The surface that the binder covers on this 2Fe-2S ferredoxin consists of a methionine-bearing loop and a neighbouring helix, where hydrophobic side chains lie among acidic ones. The binder is a minibinder of 69 residues with three helices.

Target sequence: MSIEVTFIEADGRKITGQATAGQSLMRAAQELGVTGILAECGGMCACSTCHCYISAEWSARLDPLDDMEDGMLELAYDRTGESRLSCQITVTPELDGLIARLPERQA

Starting binder sequence: DDEEFFREVVELAETSEDPKTRRDAYFYITIHEELERAFRNGTLSRRVIRKLLRLYRRLKRELREILNQ

The predicted pose of the binder on its target:
Amino acid sequence: MSIEVTFIEADGRKITGQATAGQSLMRAAQELGVTGILAECGGMCACSTCHCYISAEWSARLDPLDDMEDGMLELAYDRTGESRLSCQITVTPELDGLIARLPERQA
Amino acid sequence: DDEEFFREVVELAETSEDPKTRRDAYFYITIHEELERAFRNGTLSRRVIRKLLRLYRRLKRELREILNQ
């Protein structure tokens, strides 16, 4: 099952496409050709380089930030209260229309 | 010893059928490498190092329990 997701690059460019339920948001970004997530490691999510921003409205529909992800976000570039690691977000049907903004760079 | 443990964790990250175990193993490896870099280069604050060490020790304990089962 697929949902629509939109990634907004730091320069404002938008990439909208389909993401498969059950995959990570990072994988969806890779499949759509998003360049603001470095997702370089084929099977090895070095998660500090998959940083994205999720609005409070959307974050209410995600699993809560846990202390492991919180600790890894200390390594992220330009962490804010909207920061999440896209490798830790699983695509679900409830996220149809999800918007993720990307930082200017990754750590 | 710690080097052998690290190799076992790398193998868990590659082969475990449990997604949580694979993810925890990857986090352990990542934190290990970042702490080593920080100790070498002095690039992280004391506060961040303490937070990462706490997570590192917890992951080590949990992964060791898995490997001993």

At the start, the binder's second helix lies across the target's Met44, Met68, Met72 and Leu75, while its third helix forms salt bridges with the target's Asp67, Asp70 and Glu74. All complexes here are computed models, and the binding outcomes are predictions drawn from them, not measurements. Each variant is made from the running best, initially the starting design.

In the Y26S and E34K variant, the bond with the target is predicted to be weaker than in the running best. Both positions are in the binder's second helix, where Tyr26 rests against the target's Gly43 and Met44, and Glu34 against its Leu75. The variant cannot be placed reliably on the target, so its contacts are unknown, and neither substitution can be blamed alone.

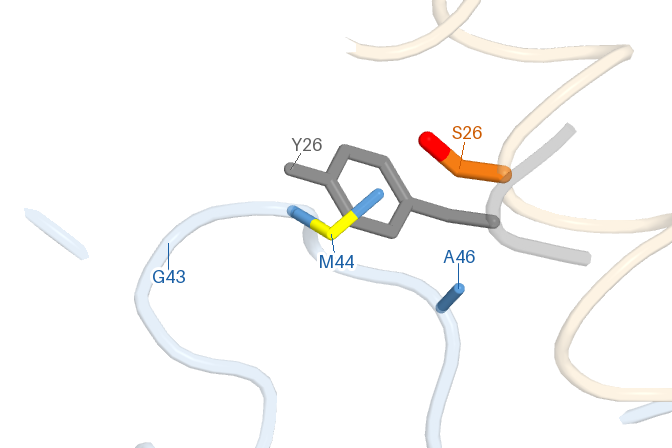
Y26S is shown near the target's Gly43, Met44 and Ala46, with the old side chain gray, the new one orange and target residues blue. Dashes in these pictures mark polar contacts in a single prediction; only those that persist from model to model count as bonds in the text.

E14R renders the binder neither more nor less potent in predicted binding. The charge reverses at this first-helix position, but neither glutamate nor arginine keeps in contact with the target, which probably explains the indifference. The starting design remains the running best.

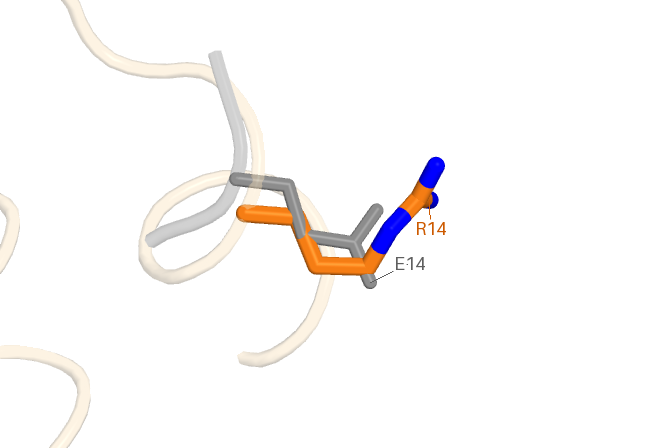
E14R is shown with no target residue close enough to draw.

Were the binder to take on Y26S and E65R, the expected result would be essentially no change in binding. Serine only grazes the target's Met44, where tyrosine covers both Gly43 and Met44. In the binder's third helix, position 65 stays out of the interface, and Lys51 gains a contact with the target's Gly71. The aromatic ring at 26 appears dispensable, but this variant is not kept.

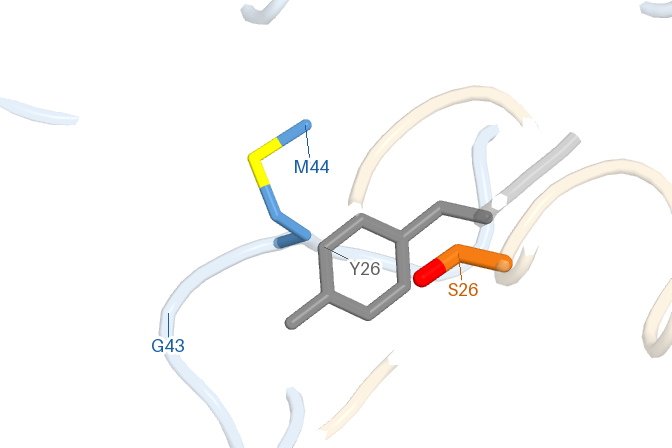
Y26S is shown beside the target's Gly43 and Met44.

What K51N and R58M do to predicted binding is weaken it greatly. In the running best, the binder's Lys51 forms salt bridges with the target's Asp70 and Glu74, and its Arg58 with the target's Asp67. Neutral asparagine and methionine cannot form such ion pairs, and no dependable bound arrangement emerges. Lost charge pairing is a likely cause, though the two positions are not tested separately.

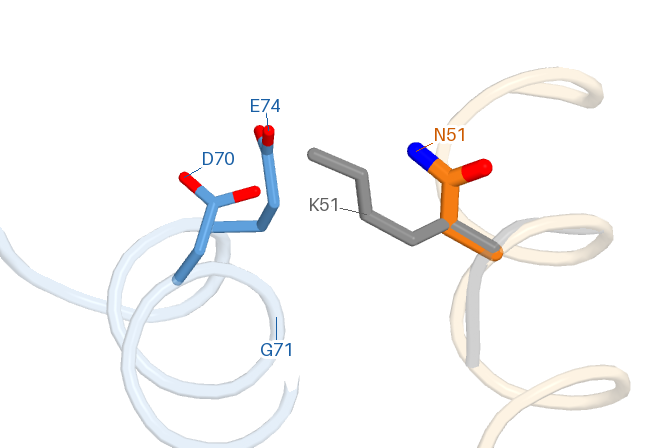
K51N is overlaid on the earlier design's pose, near the target's Asp70, Gly71 and Glu74.

If R46P is applied to the binder, binding is predicted to stay about flat. Neither residue engages the target, although the binder's Leu55 loses its contact with the target's Asp67. Proline usually disrupts helices, but position 46 lies near the beginning of the third helix, where it may be easier to accommodate. The substitution is not carried forward.

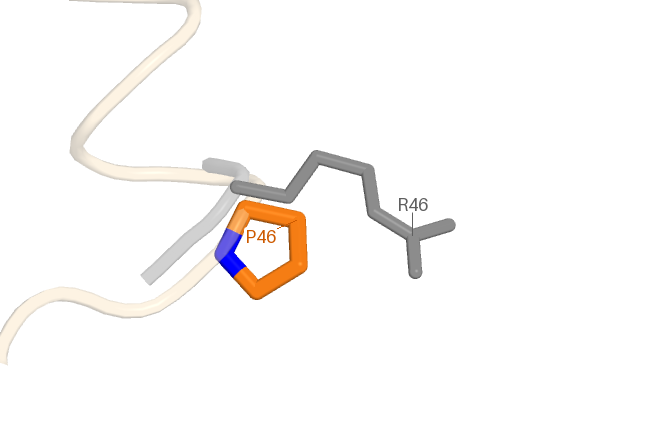
R46P is shown without target residues, as none lies near enough.

In the I31F and R58E variant, the modelled bond with the target is far stronger than in the running best. In the binder's second helix, Ile31 touches the target's Met72, whereas Phe31 reaches Gly71 as well. Glycine has no side chain and leaves a shallow spot on a helix that a flat ring can plausibly cover. The binder's Glu58 gives up the salt bridge to the target's Asp67 and only brushes its Met68.

Elsewhere, the binder's Arg23 now pairs with the target's Asp66, while binder residues Tyr26 and Phe27 reach the target's Cys45 and Glu69, respectively. This suggests a better seating of the second helix, although the comparison cannot divide the credit. Both substitutions enter the new running best.

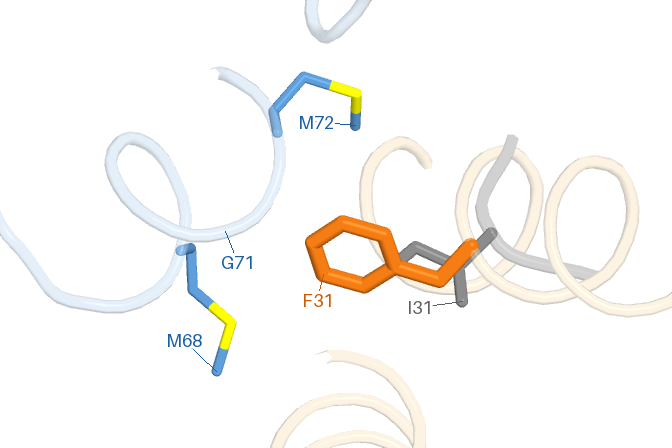
I31F is shown with the target's Met68, Gly71 and Met72.

T30V leaves the binder about equally potent in computed binding. In the second helix, the binder's Thr30 hydrogen-bonds to the backbone of the target's Ala46 and lies against its Met72. Valine, similar in shape but without a hydroxyl, keeps only the Met72 contact, and the binder's Tyr26 loses touch with the target's Cys45. The hydrogen bond seems to add little here, and the running best is unchanged.

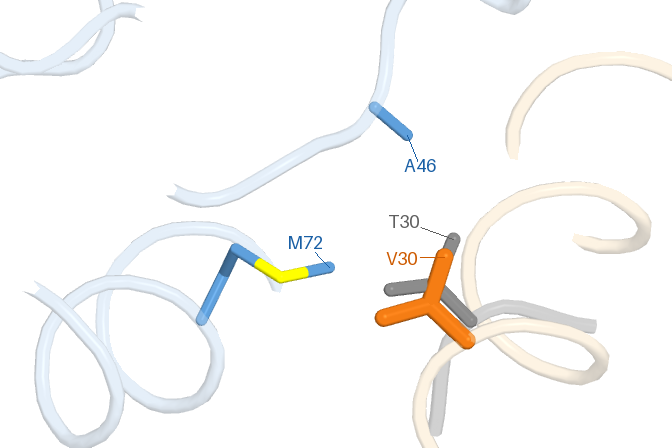
T30V is shown with the target's Ala46 and Met72.

Were the binder to take on Y26Q, K51E and L55V, the result would be a large loss of predicted binding. The variant has no trustworthy placement, so only the old contacts offer clues. Glutamate at binder position 51 would face the target's Asp70 and Glu74, plausibly turning attraction into repulsion. A shorter side chain at 55 may also fall short of the target's Asp67 and Met68, and glutamine at 26 removes the ring beside its Met44 and Cys45.

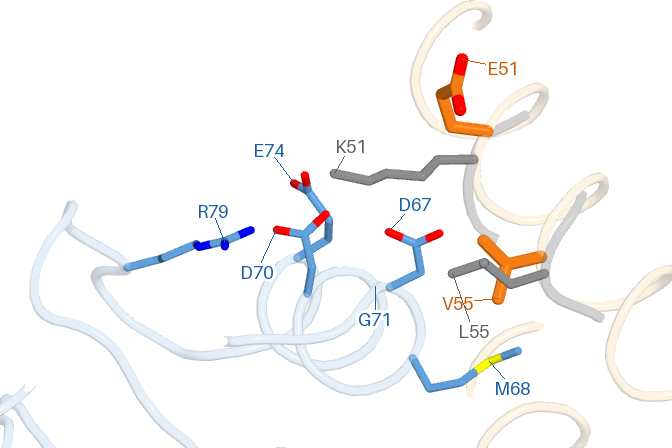
K51E and L55V are overlaid on the earlier design's pose, with the target's Asp67, Met68, Asp70, Gly71, Glu74 and Arg79.

What Y26S alone does to predicted binding is strengthen it, and this variant becomes the running best. Serine keeps the contact with the target's Met44 but not the one with its Cys45, so the contacts do not explain the gain. The substitution brings no benefit in its two pairings on the starting design. A small residue may suit the target's loop once the binder carries Phe31 and Glu58, or the earlier companions may mask its effect.

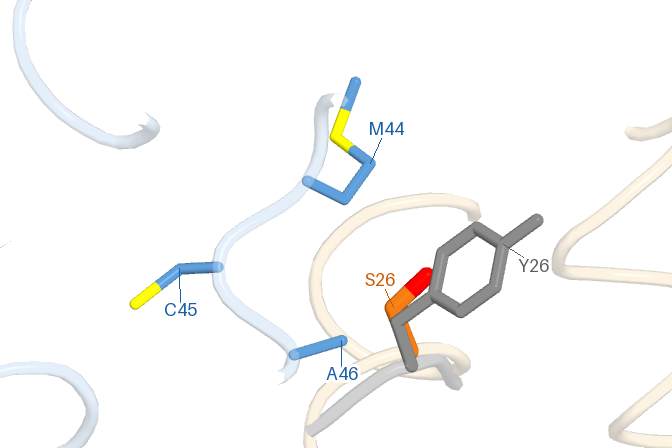
Y26S is shown beside the target's Met44, Cys45 and Ala46.

If T30V, R37E and Y56H are applied to the binder, binding is expected to go down sharply. The binder's Val30 still meets the target's Met72 but loses both the hydrogen bond and the packing with its Ala46. Binder positions 37 and 56, in the second and third helices, make no lasting target contact before or after. Since T30V alone is tolerated earlier, they may act through the binder's fold or charge, but the contacts leave so large a loss unexplained.

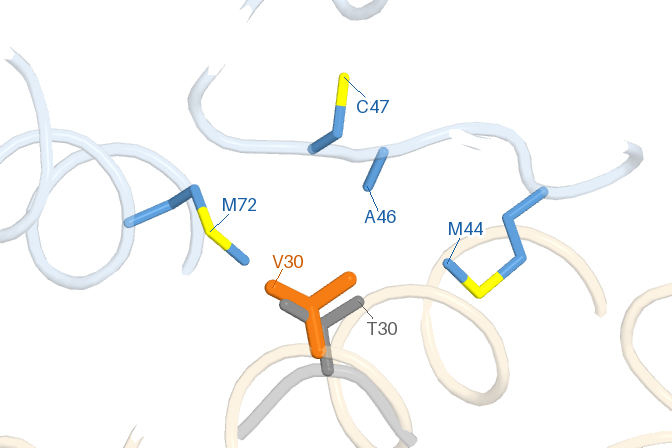
T30V is shown among the target's Met44, Ala46, Cys47 and Met72.

In the F27L, T30V and E34K variant, the predicted bond with the target is far weaker than in the running best. The binder's Phe27 nestles among the target's Met68, Glu69, Met72 and Gln88. Leucine keeps the methionines and touches the target's Ala46, but misses Glu69 and Gln88. The binder's Val30 trades the target's Ala46, hydrogen bond included, for its Cys47. Binder Lys34 still meets target Leu75, and binder Glu58 settles against target Met68. Losing the ring is a plausible cause, though E34K also appears in an earlier weakened variant.

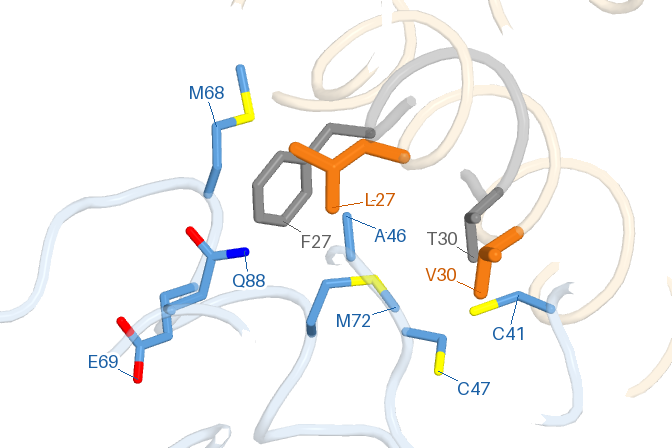
F27L and T30V are shown with the target's Cys41, Ala46, Cys47, Met68, Glu69, Met72 and Gln88.

E14R, I29V and T30V render the binder more potent in modelled binding, and all three are carried forward. In the second helix, the binder's Val29 touches the target's Met44, which the larger isoleucine does not steadily do. The binder's Ala13 also reaches that methionine, while its Arg14 stays free of the target. Position 30 again loses its hydrogen bond, but the binder's Ser26 gains one to the backbone of the target's Cys45. The loop seems to fit more closely, though no single substitution can claim the gain.

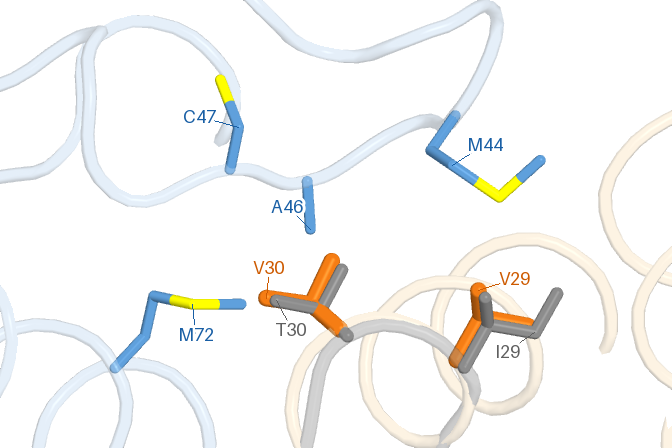
T30V and I29V are shown with the target's Met44, Ala46, Cys47 and Met72.

Were the binder to take on A13S, R14Y and E58D, the computed result would be a loss of binding. In the binder's first helix, Ser13 retains the contact with the target's Met44, and Tyr14 adds contacts with its Gly43 and Met44. The binder's shorter Asp58 loses a faint touch with the target's Met68. A hydroxyl may suit the nonpolar methionine poorly at position 13, but the cause is unclear. Added contact evidently does not guarantee a better prediction.

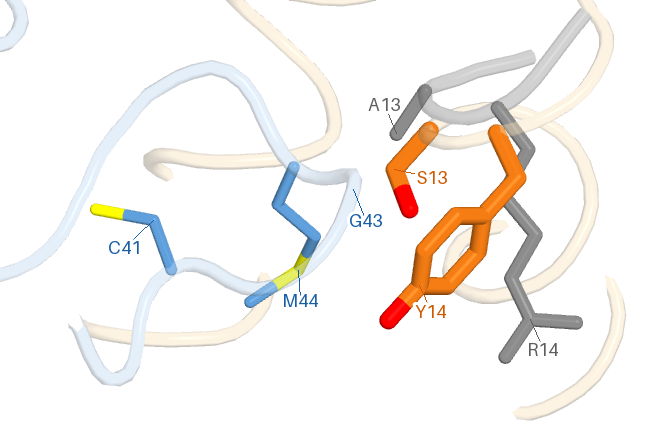
A13S and R14Y are shown near the target's Cys41, Gly43 and Met44.

What F31I does to predicted binding is weaken it greatly. Restoring isoleucine keeps the contact with the target's Met72 but uncovers its Gly71. The binder's Ser26 also loses its hydrogen bond and packing with the target's Cys45, and its Phe27 parts from the target's Glu69. This reversal isolates the value of the binder's Phe31, and suggests that the ring helps to position the rest of the second helix.

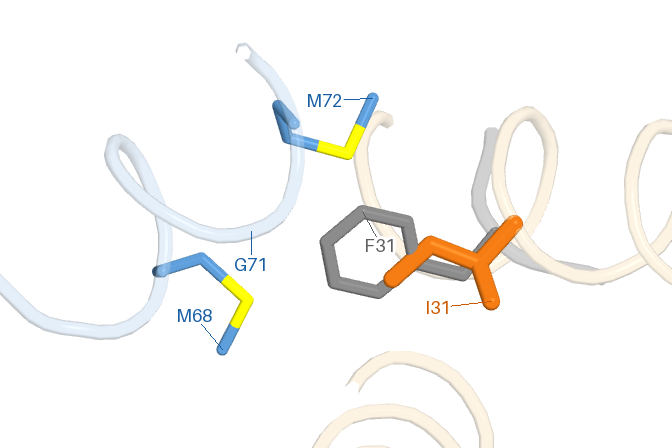
F31I is shown with the target's Met68, Gly71 and Met72.

If R23S and K51N are applied to the binder, modelled binding will fall steeply. In the running best, the binder's Arg23 forms a salt bridge with the target's Asp66 and a hydrogen bond with its Gln88, while the binder's Lys51 pairs with the target's Asp70 and Glu74. With both residues made short and neutral, no convincing complex is found, probably because the second and third helices each lose a charged anchor.

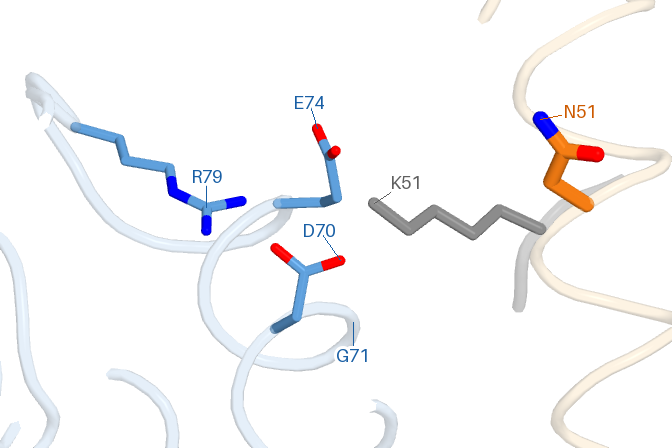
K51N is overlaid on the earlier design's pose, with the target's Asp70, Gly71, Glu74 and Arg79.

In the V10F, K51L and L59I variant, the bond with the target is expected to be far weaker than in the running best, and the binder's placement is uncertain. Leucine at 51 would relieve the closeness of like charge to the target's Arg79, but cannot pair with its Asp70 and Glu74. Phenylalanine at 10, in the first helix, might crowd the target's Met44, which valine only skims. Isoleucine at 59 might fit the target's Met68 less well than leucine does.

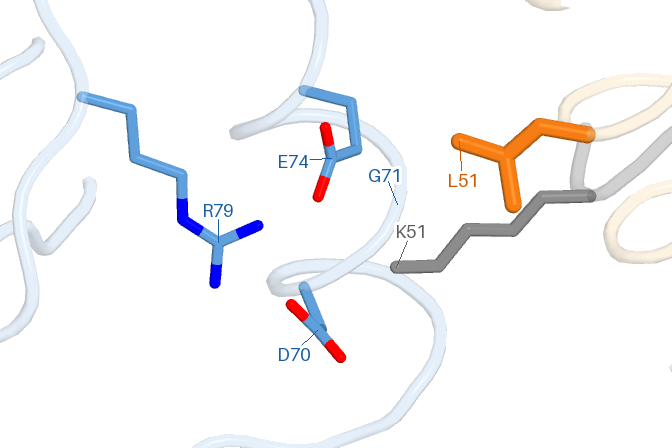
K51L is shown with the target's Asp70, Gly71, Glu74 and Arg79.

L44W renders the binder less potent in predicted binding. This binder position lies in the loop between the second and third helices, and both leucine and tryptophan lean against the target's Leu75. The contacts do not account for the loss, although the bulky indole may fit this corner less comfortably. Leucine stays.

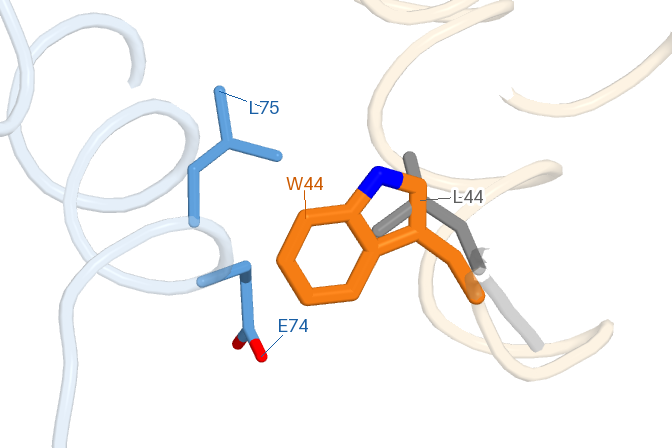
L44W is shown beside the target's Glu74 and Leu75.

Were the binder to take on R23M and E58D, the predicted result would be a large loss of binding, with no reliable bound structure. Methionine has much of arginine's length but cannot reproduce its salt bridge to the target's Asp66 or its hydrogen bond to the target's Gln88. That seems the likelier cause, since the binder's Glu58 hardly reaches the target's Met68. However, E58D occurs in another weakened variant and may contribute.

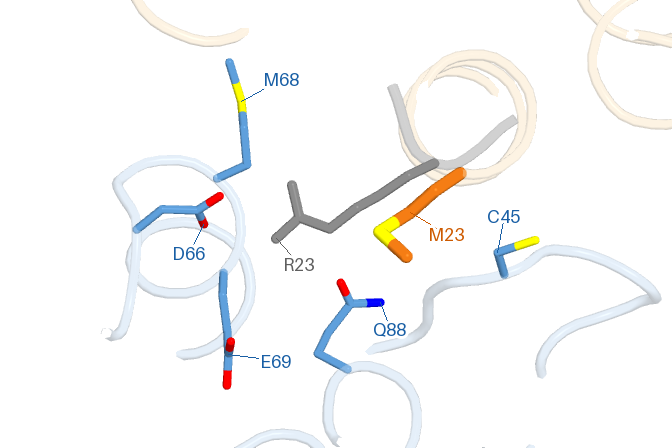
R23M is overlaid on the earlier design's pose, with the target's Cys45, Asp66, Met68, Glu69 and Gln88.

The overall best design carries E14R, Y26S, I29V, T30V, I31F and R58E. It is predicted to bind far better than the starting design, and its interface is modelled with confidence.

Final binder sequence: DDEEFFREVVELARTSEDPKTRRDASFYVVFHEELERAFRNGTLSRRVIRKLLRLYRELKRELREILNQ

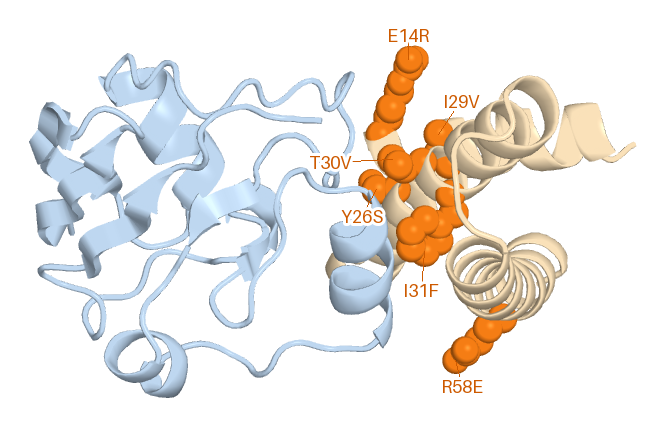
The whole final complex is shown with the target pale blue, the binder pale orange and the side chains that differ from the start as orange spheres.

Against this target, the predictions favor an aromatic centre on the binder's second helix. The clearest evidence is for binder Phe31, which covers the target's Gly71 and Met72. Binder Phe27, among the target's Met68, Glu69, Met72 and Gln88, also appears worth keeping. Around them, binder leucines at 44, 52, 55 and 59 meet the target's helix from Met68 to Leu75. Facing the target's Met44 loop, the favored design has small side chains: alanine at 13, serine at 26 and valines at 29 and 30, of which only the serine shows a benefit on its own.

The predictions also favor positive side chains opposite particular acids, with binder Arg23 at target Asp66 and binder Lys51 at target Asp70 and Glu74. Every variant that replaces either fares far worse, although each carries other substitutions too, whereas the salt bridge from binder position 58 appears expendable. The changes to avoid are removing those two positive charges, returning to isoleucine at 31 and placing tryptophan at binder position 44, along with, less certainly, leucine at 27, lysine at 34 and aspartate at 58.